# Designing a nanobody against a PadR family transcriptional regulator

Target, a PadR family regulator from Bacillales: MEFVILGLLLLRDLTQYEIKSILERKVSPFYSASLGSIQAALKKLESGGHADRQEVVQGGRRKLVYAISDEGKRHFLDWMKADVPP

Starting nanobody binder, numbered sequentially: QVQLQESGGGLVAAGGSLRLSCAASGNIFGVLEMGWYRQAPGKERELVASILLNGEPDYADSVKGRFTISRDNAKNTVYLAMASLKPEDTAVYYCAAIALLPDASGTGFSDMPGYWGQGTQVTVSS

Computed backbone of the complex, before any changes:
């Protein structure tokens, strides 16, 4: 899940609810993503320095927007180049 | 456009084996994840197995130890080796993939859509 979320964040900044909606509608073949699972994955990405969160106020509501870091971009691209074991 | 082409389905006796294949073709930067769903008559479509680009697999409990998923990244192809088949395994099997579509420069990707194959019938006779 972490690398799928990294791929989405490489495309654009997203809230956890936007990530859930995309996983359910666009990439859903493999993920019945709960908000709990997404939050756990985002926490791991943030603690590893691969994603950052920002608080944004829109229409009087607070939203946490996640963005991929430079290290997160390198991490995803390195993962994409990894050899598949036989 | 990306297309998923399935093969290898058919009729087999209980205890037998089949190998499904699915190739992703089109203008593709990479295929992040590939796998198989199945749908039996009167049931919801369920995940059977999936495999990440790095070869990390995931299996449904009902098929662990009997089915093996693998992929060939050079061919963008996923395989499902099915052994010790049971009548309960009878279903239409659908290939699924999360593709990365190239950007204008060709050095990265601009989209990450999911795709489904047309399905292939697997029938296990008692």
């Amino acid at each position: 899940m972490e690398f799928v979320i990294l791929g989405l964040l490489l495309l654009r900044d997203l809230t956890q609810y936007e990530i859930k909606s995309i996983l359910e509608r666009k990439v859903s073949p493999f993920y019945s993503a709960s908000l709990g699972s997404i939050q756990a994955a985002l926490k791991k990405l943030e603690s590893g320095g691969h994603a950052d969160r920002q608080e944004v106020v829109q229409g009087g509501r607070r939203k946490l927007v996640y963005a991929i870091s430079d290290e997160g971009k390198r991490h995803f691209l390195d993962w994409m180049k990894a050899d598949v074991p036989p | 456009q990306v297309q998923l082409q399935e093969s290898g389905g058919g009729l087999v006796a209980a205890g037998g084996s089949l190998r499904l294949s699915c190739a992703a073709s089109g203008n593709i930067f990479g295929v992040l994840e590939m796998g198989w769903y199945r749908q039996a008559p009167g049931k919801e479509r369920e995940l059977v197995a999936s495999i990440l680009l790095n070869g990390e697999p995931d299996y449904a409990d009902s098929v662990k130890g009997r089915f093996t998923i693998s992929r060939d990244n050079a061919k963008n192809t996923v395989y499902l080796a099915m052994a010790s088949l049971k009548p309960e395994d009878t279903a239409v099997y659908y290939c699924a993939a999360i593709a990365l579509l190239p950007d204008a420069s060709g050095t990265g990707f601009s989209d990450m859509p999911g795709y489904w194959g047309q399905g292939t019938q697997v029938t296990v006779s008692s």

All structures and effects on binding here are computed, not measured.

## Round 1

Q: My colleague thinks V31P (CDR1) with P102A (CDR3) weakens binding relative to the starting design. Is that true?

A: Yes, predicted binding is weaker, so both edits are dropped. Neither original residue touches the target consistently, and the variant cannot be placed reliably. Contacts offer no explanation, though moving prolines may reshape the loops.

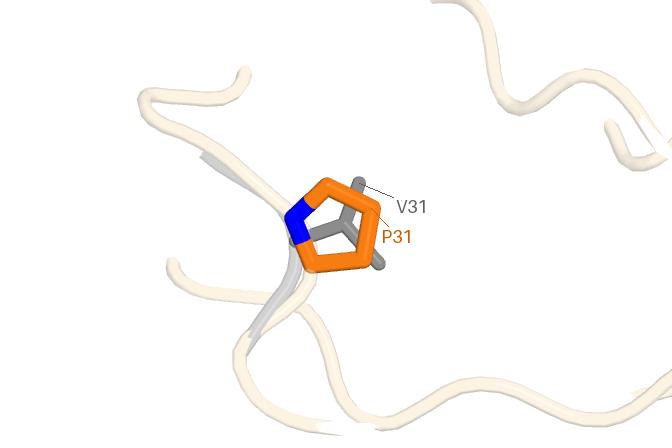
V31P, with no target residue near enough to draw; close-ups show old side chains gray, new ones orange and target residues blue. Here and below, any dashes link polar atoms that lie close in one sampled model; the text counts only contacts that most of the models share.

## Round 2

Q: Does L53P in CDR2 help or hurt?

A: It hurts predicted binding badly and is discarded. The leucine rests against target W79 and M80, whereas the variant has no dependable pose. Proline may distort the backbone supporting this hydrophobic contact.

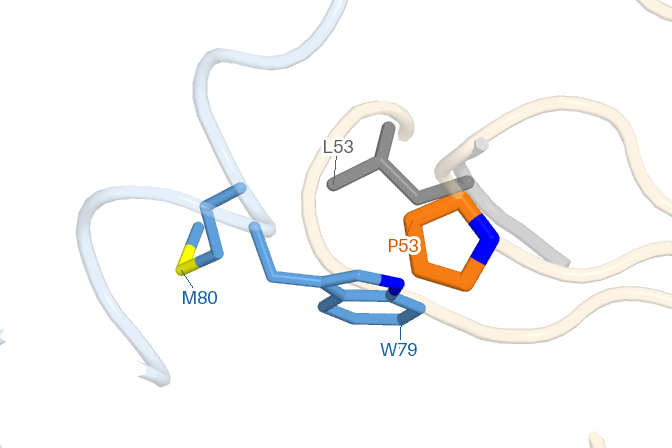
L53P, overlaid on the earlier design's pose, with target W79 and M80.

## Round 3

Q: Could G55K (CDR2) with P113Y (CDR3) boost affinity?

A: Yes, predicted binding rises greatly, making this the best design so far. Position 55 goes from no steady contact to grazing target D83, an opposite charge. Y113 lies against target K26, which proline only brushed. Binder L32 also reaches target M80, binder L47 meets target F30, and binder N73 hydrogen-bonds to D83. Neither edit can take sole credit.

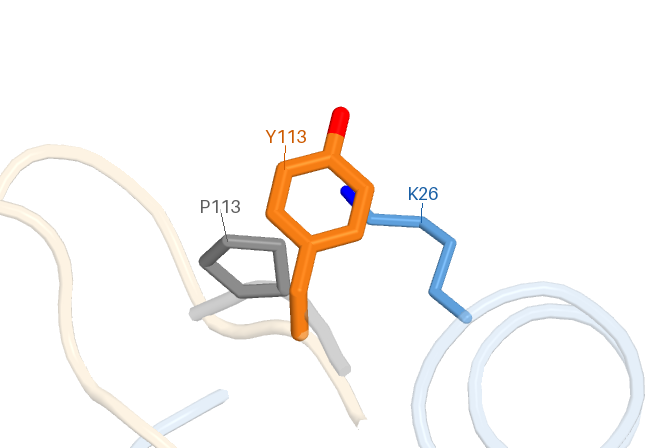
P113Y with target K26.

## Round 4

Q: Claim: L53V in CDR2 improves on the best design so far. Agree or disagree?

A: Disagree; predicted binding is about equal, and leucine stays. Valine keeps the contacts with target W79 and M80, although binder F29 loses M80. Unlike proline, this smaller hydrophobic residue seems sufficient.

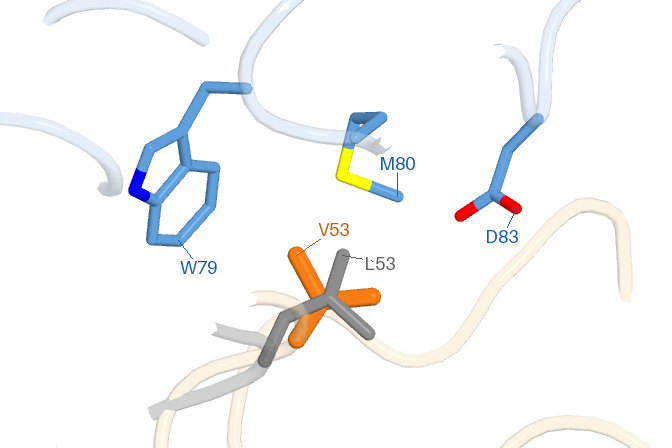
L53V with target W79, M80 and D83.

## Round 5

Q: Is my colleague right that L32S (CDR1) with A96M (CDR3) weakens binding?

A: Yes, the prediction is far worse, and neither is kept. L32 touches target V4, F76, W79 and M80, while serine meets only F3. M96 contacts target F30, as alanine did, but binder Y37 loses target P29. Stripping a hydrophobic side chain from a hydrophobic patch is a plausible cause, though methionine's bulk may contribute.

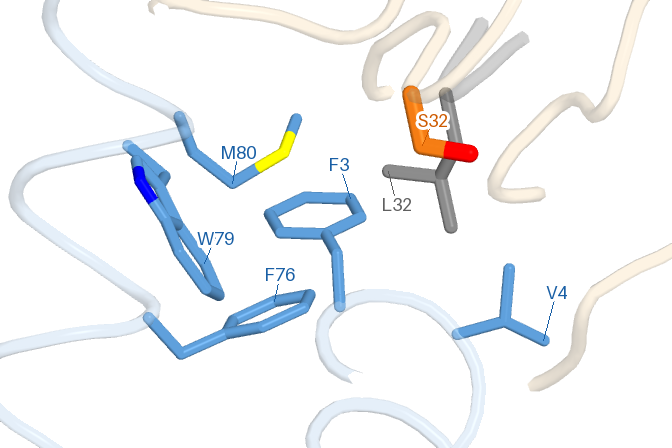
L32S with target F3, V4, F76, W79 and M80.

## Round 6

Q: Does S50A (CDR2) with L100F (CDR3) help or hurt?

A: The pair hurts predicted binding severely and is dropped. A50 retains serine's contact with target F30. F100 adds target G7 to leucine's F76 and M80, but binder F29 and L32 lose M80, and binder L47 loses F30. The ring may displace its neighbors.

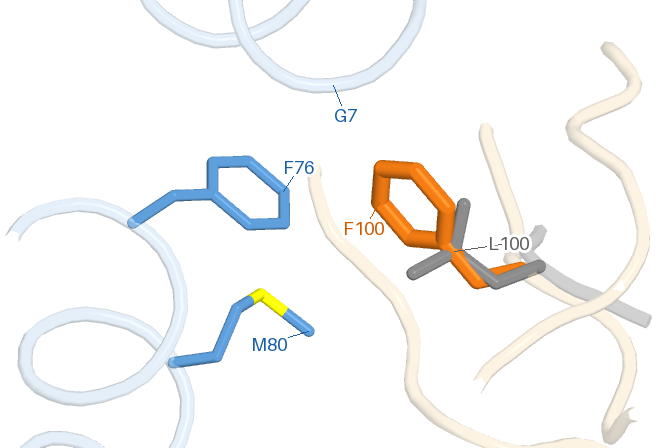
L100F with target G7, F76 and M80.

## Round 7

Q: Could G35R (CDR1) with I98T (CDR3) strengthen binding?

A: No, predicted binding falls, so neither stays. R35 meets target Y31, where glycine only grazed F30. Of isoleucine's target partners V27, F30 and Y31, threonine keeps just V27. Despite new backbone hydrogen bonds elsewhere, binder Y37 loses its hold on target P29. Both edits put polar groups near aromatic rings, probably a poor match.

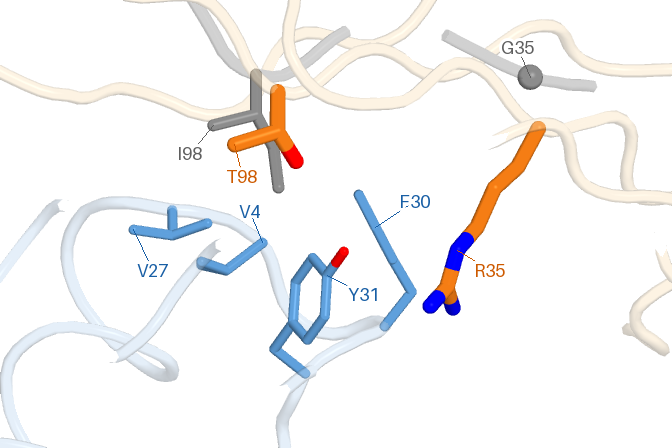
I98T and G35R with target V4, V27, F30 and Y31.

## Round 8

Q: Claim: L32I (CDR1) with Y113L (CDR3) makes a better binder. Agree or disagree?

A: Disagree; the prediction is roughly level, and the best design so far stands. I32 keeps target V4 and W79 but gives up F76 and M80. L113 lies against target K26, as tyrosine did, suggesting that a ring is unnecessary there.

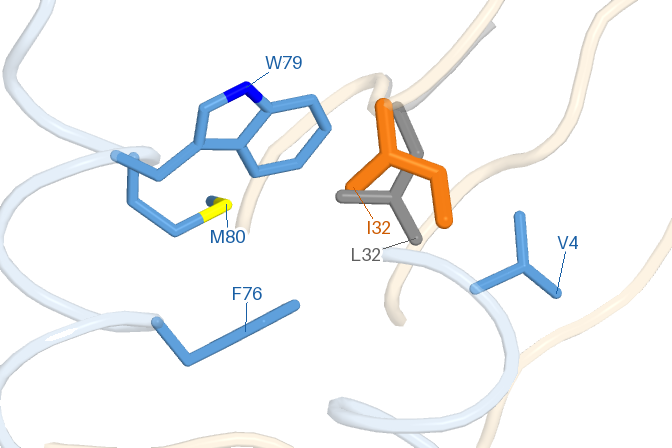
L32I with target V4, F76, W79 and M80.

## Round 9

Q: My colleague expects N54M (CDR2) with I98N (CDR3) to weaken binding. Do you?

A: Yes, predicted binding is much weaker, and both are rejected. M54 keeps target W79 and adds A82. N98 still touches target F30 and hydrogen-bonds to V27's backbone, but loses packing against V27 and Y31. As in round 7, a polar residue at 98 seems a poor trade, though it is not tested alone.

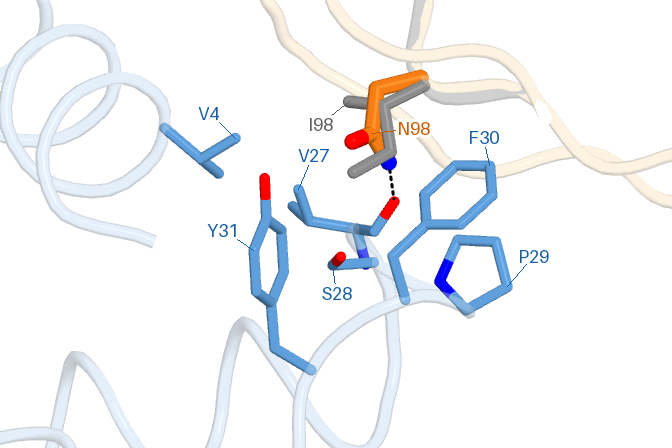
I98N with target V4 and the V27–Y31 loop.

## Round 10

Q: Does D111V with G114Y, both in CDR3, help or hurt?

A: It hurts greatly in the prediction, so neither is kept. Valine gives up aspartate's salt bridge to target K26 and merely brushes L11. Y114 preserves glycine's backbone hydrogen bond to K26 and adds packing against target K26, V27 and P29. The lost charge pair, crowding by tyrosine, or both could be responsible.

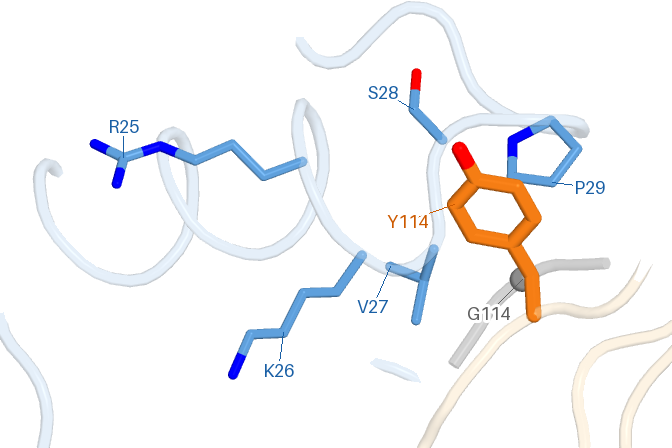
G114Y with target R25 through P29.

## Round 11

Q: Could I98T with L100F, both in CDR3, raise affinity?

A: No, predicted binding drops sharply, and the pair is discarded. I98 normally covers target V27, F30 and Y31, and L100 meets F76 and M80. The variant has no trustworthy pose to compare, but the result fits the earlier losses involving each edit.

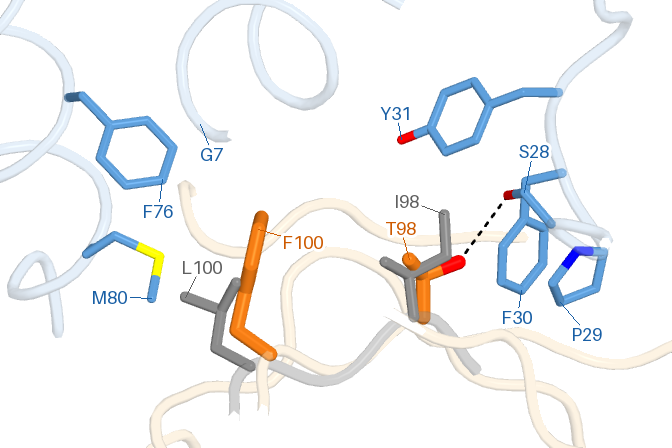
I98T and L100F with target G7, S28–Y31, F76 and M80.

## Round 12

Q: Claim: S110N with Y113R, both in CDR3, improves binding. Agree or disagree?

A: Disagree; predicted binding is comparable, so neither is adopted. Position 110 grazes target L11 either way. R113 still packs against target K26 despite their like charges. Tyrosine, leucine and arginine may all work by laying carbon atoms along the lysine's side chain.

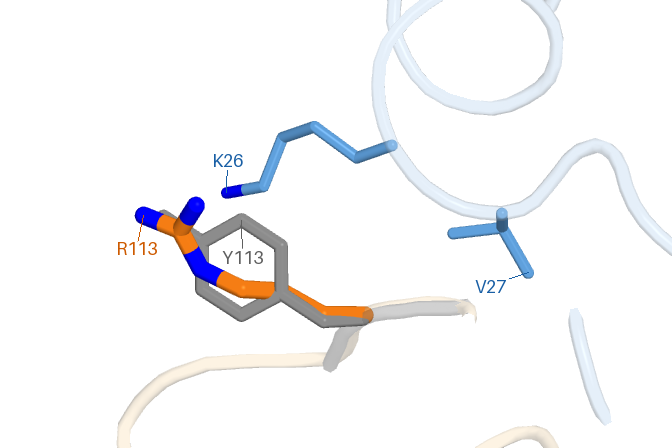
Y113R with target K26 and V27.

## Round 13

Q: Is it true, as my colleague thinks, that E33Q (CDR1) with F109Y (CDR3) weakens binding?

A: No, predicted binding is stronger, and this becomes the best design so far. Q33 keeps glutamate's contacts with target F30 and Y31, including the hydrogen bond to Y31. Y109 retains target G7, L10, L11 and F76, and adds a hydrogen bond to G7's backbone. That bond, or removing a charge beside aromatic rings, may explain the gain.

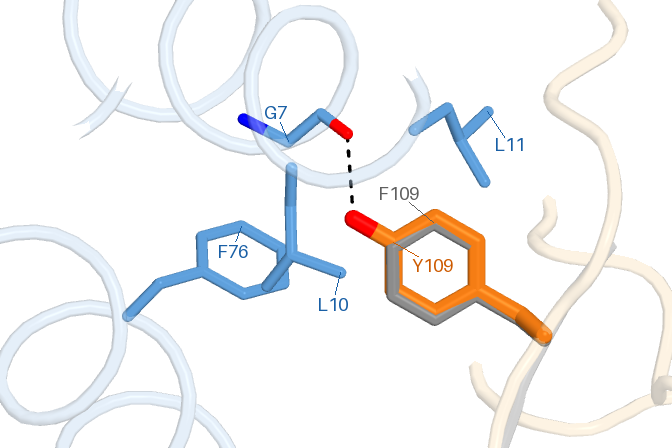
F109Y with target G7, L10, L11 and F76.

## Round 14

Q: Does L100Y in CDR3 help or hurt?

A: It hurts predicted binding badly, so leucine stays. Tyrosine extends the contact from target M80 to G7 and F76, but binder L32 loses M80 and binder M112 loses G7. This lone edit supports the inference from phenylalanine that a ring here crowds neighboring side chains.

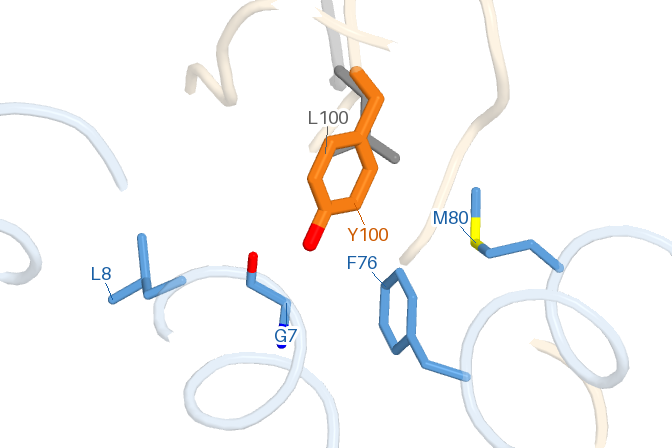
L100Y with target G7, L8, F76 and M80.

## Round 15

Q: Could G30R in CDR1 boost affinity?

A: Yes, predicted binding improves, giving a new best design so far. Glycine skims target M80, and arginine only lightly touches M80 and V84, while binder L100 loses M80. These contacts do not explain the gain.

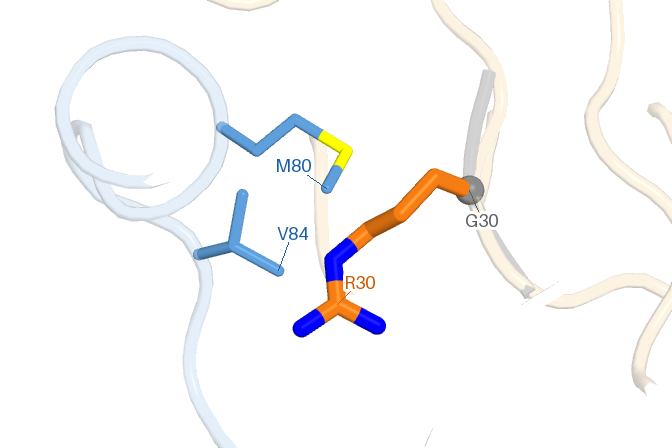
G30R with target M80 and V84.

## Round 16

Q: Claim: A97I with M112Y, both in CDR3, makes a better binder. Agree or disagree?

A: Disagree; predicted binding is far worse, and both are dropped. A97 grazes target P29 and F30, isoleucine only F30. Y112 keeps methionine's target partners V4, G7, L8 and V27, and hydrogen-bonds to V4's backbone. Other hydrogen bonds appear, but binder L47, L53 and N54 lose target F30, M80 and W79, respectively. The extra bulk may shift the whole interface.

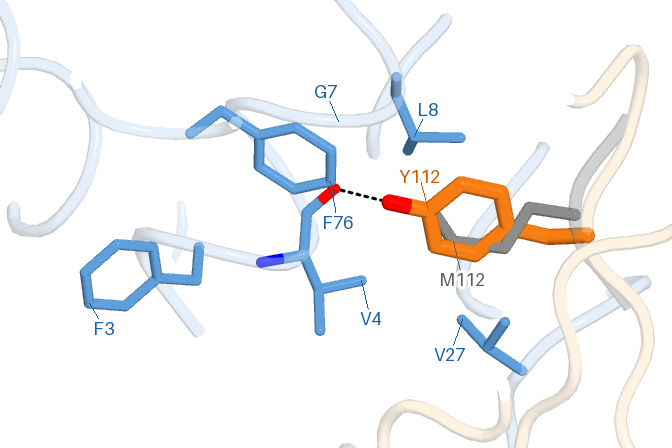
M112Y with target F3, V4, G7, L8, V27 and F76.

## What this target wants

The overall best design comes from round 15. It carries G30R, E33Q, G55K, F109Y and P113Y, and is predicted to bind far better than the start, with a confidently modelled interface.

Final sequence: QVQLQESGGGLVAAGGSLRLSCAASGNIFRVLQMGWYRQAPGKERELVASILLNKEPDYADSVKGRFTISRDNAKNTVYLAMASLKPEDTAVYYCAAIALLPDASGTGYSDMYGYWGQGTQVTVSS

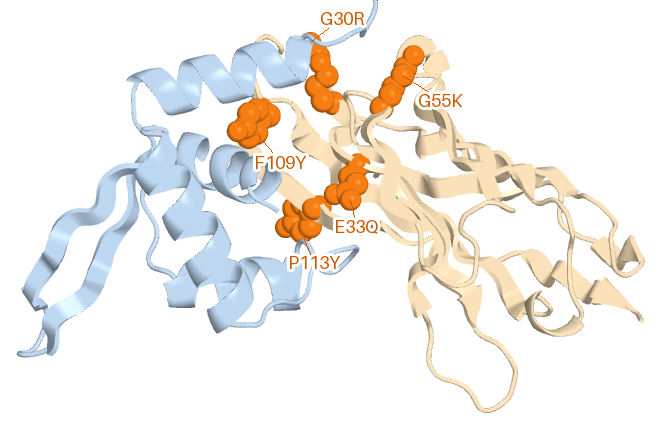
The final complex, with the target pale blue, the binder pale orange and side chains that differ from the start as orange spheres.

The predictions favor hydrophobic side chains of moderate size on the target's helices: binder leucine or isoleucine at 32 and leucine or valine at 53 against target W79, and M112 against target V4, G7 and L8. Binder Y109 adds a ring that both packs and hydrogen-bonds at target G7.

On the target's V27–Y31 loop, they favor binder I98 for hydrophobic cover and Q33 for a hydrogen bond, supported by framework Y37, L47 and W116. Around target K26, they favor keeping the binder's D111 salt bridge and G114 backbone bond, while position 113 tolerates varied side chains. Binder K55 forms a salt bridge with target D83 in the final model, and binder R30 is favored for reasons that remain unclear.

The predictions argue against proline at binder position 53 and rings at 100. Less certainly, since these edits come in pairs, they disfavor polar residues at 32 or 98 and added bulk at 35, 96, 97, 112 or 114. A new contact seems worth little when it costs neighboring ones.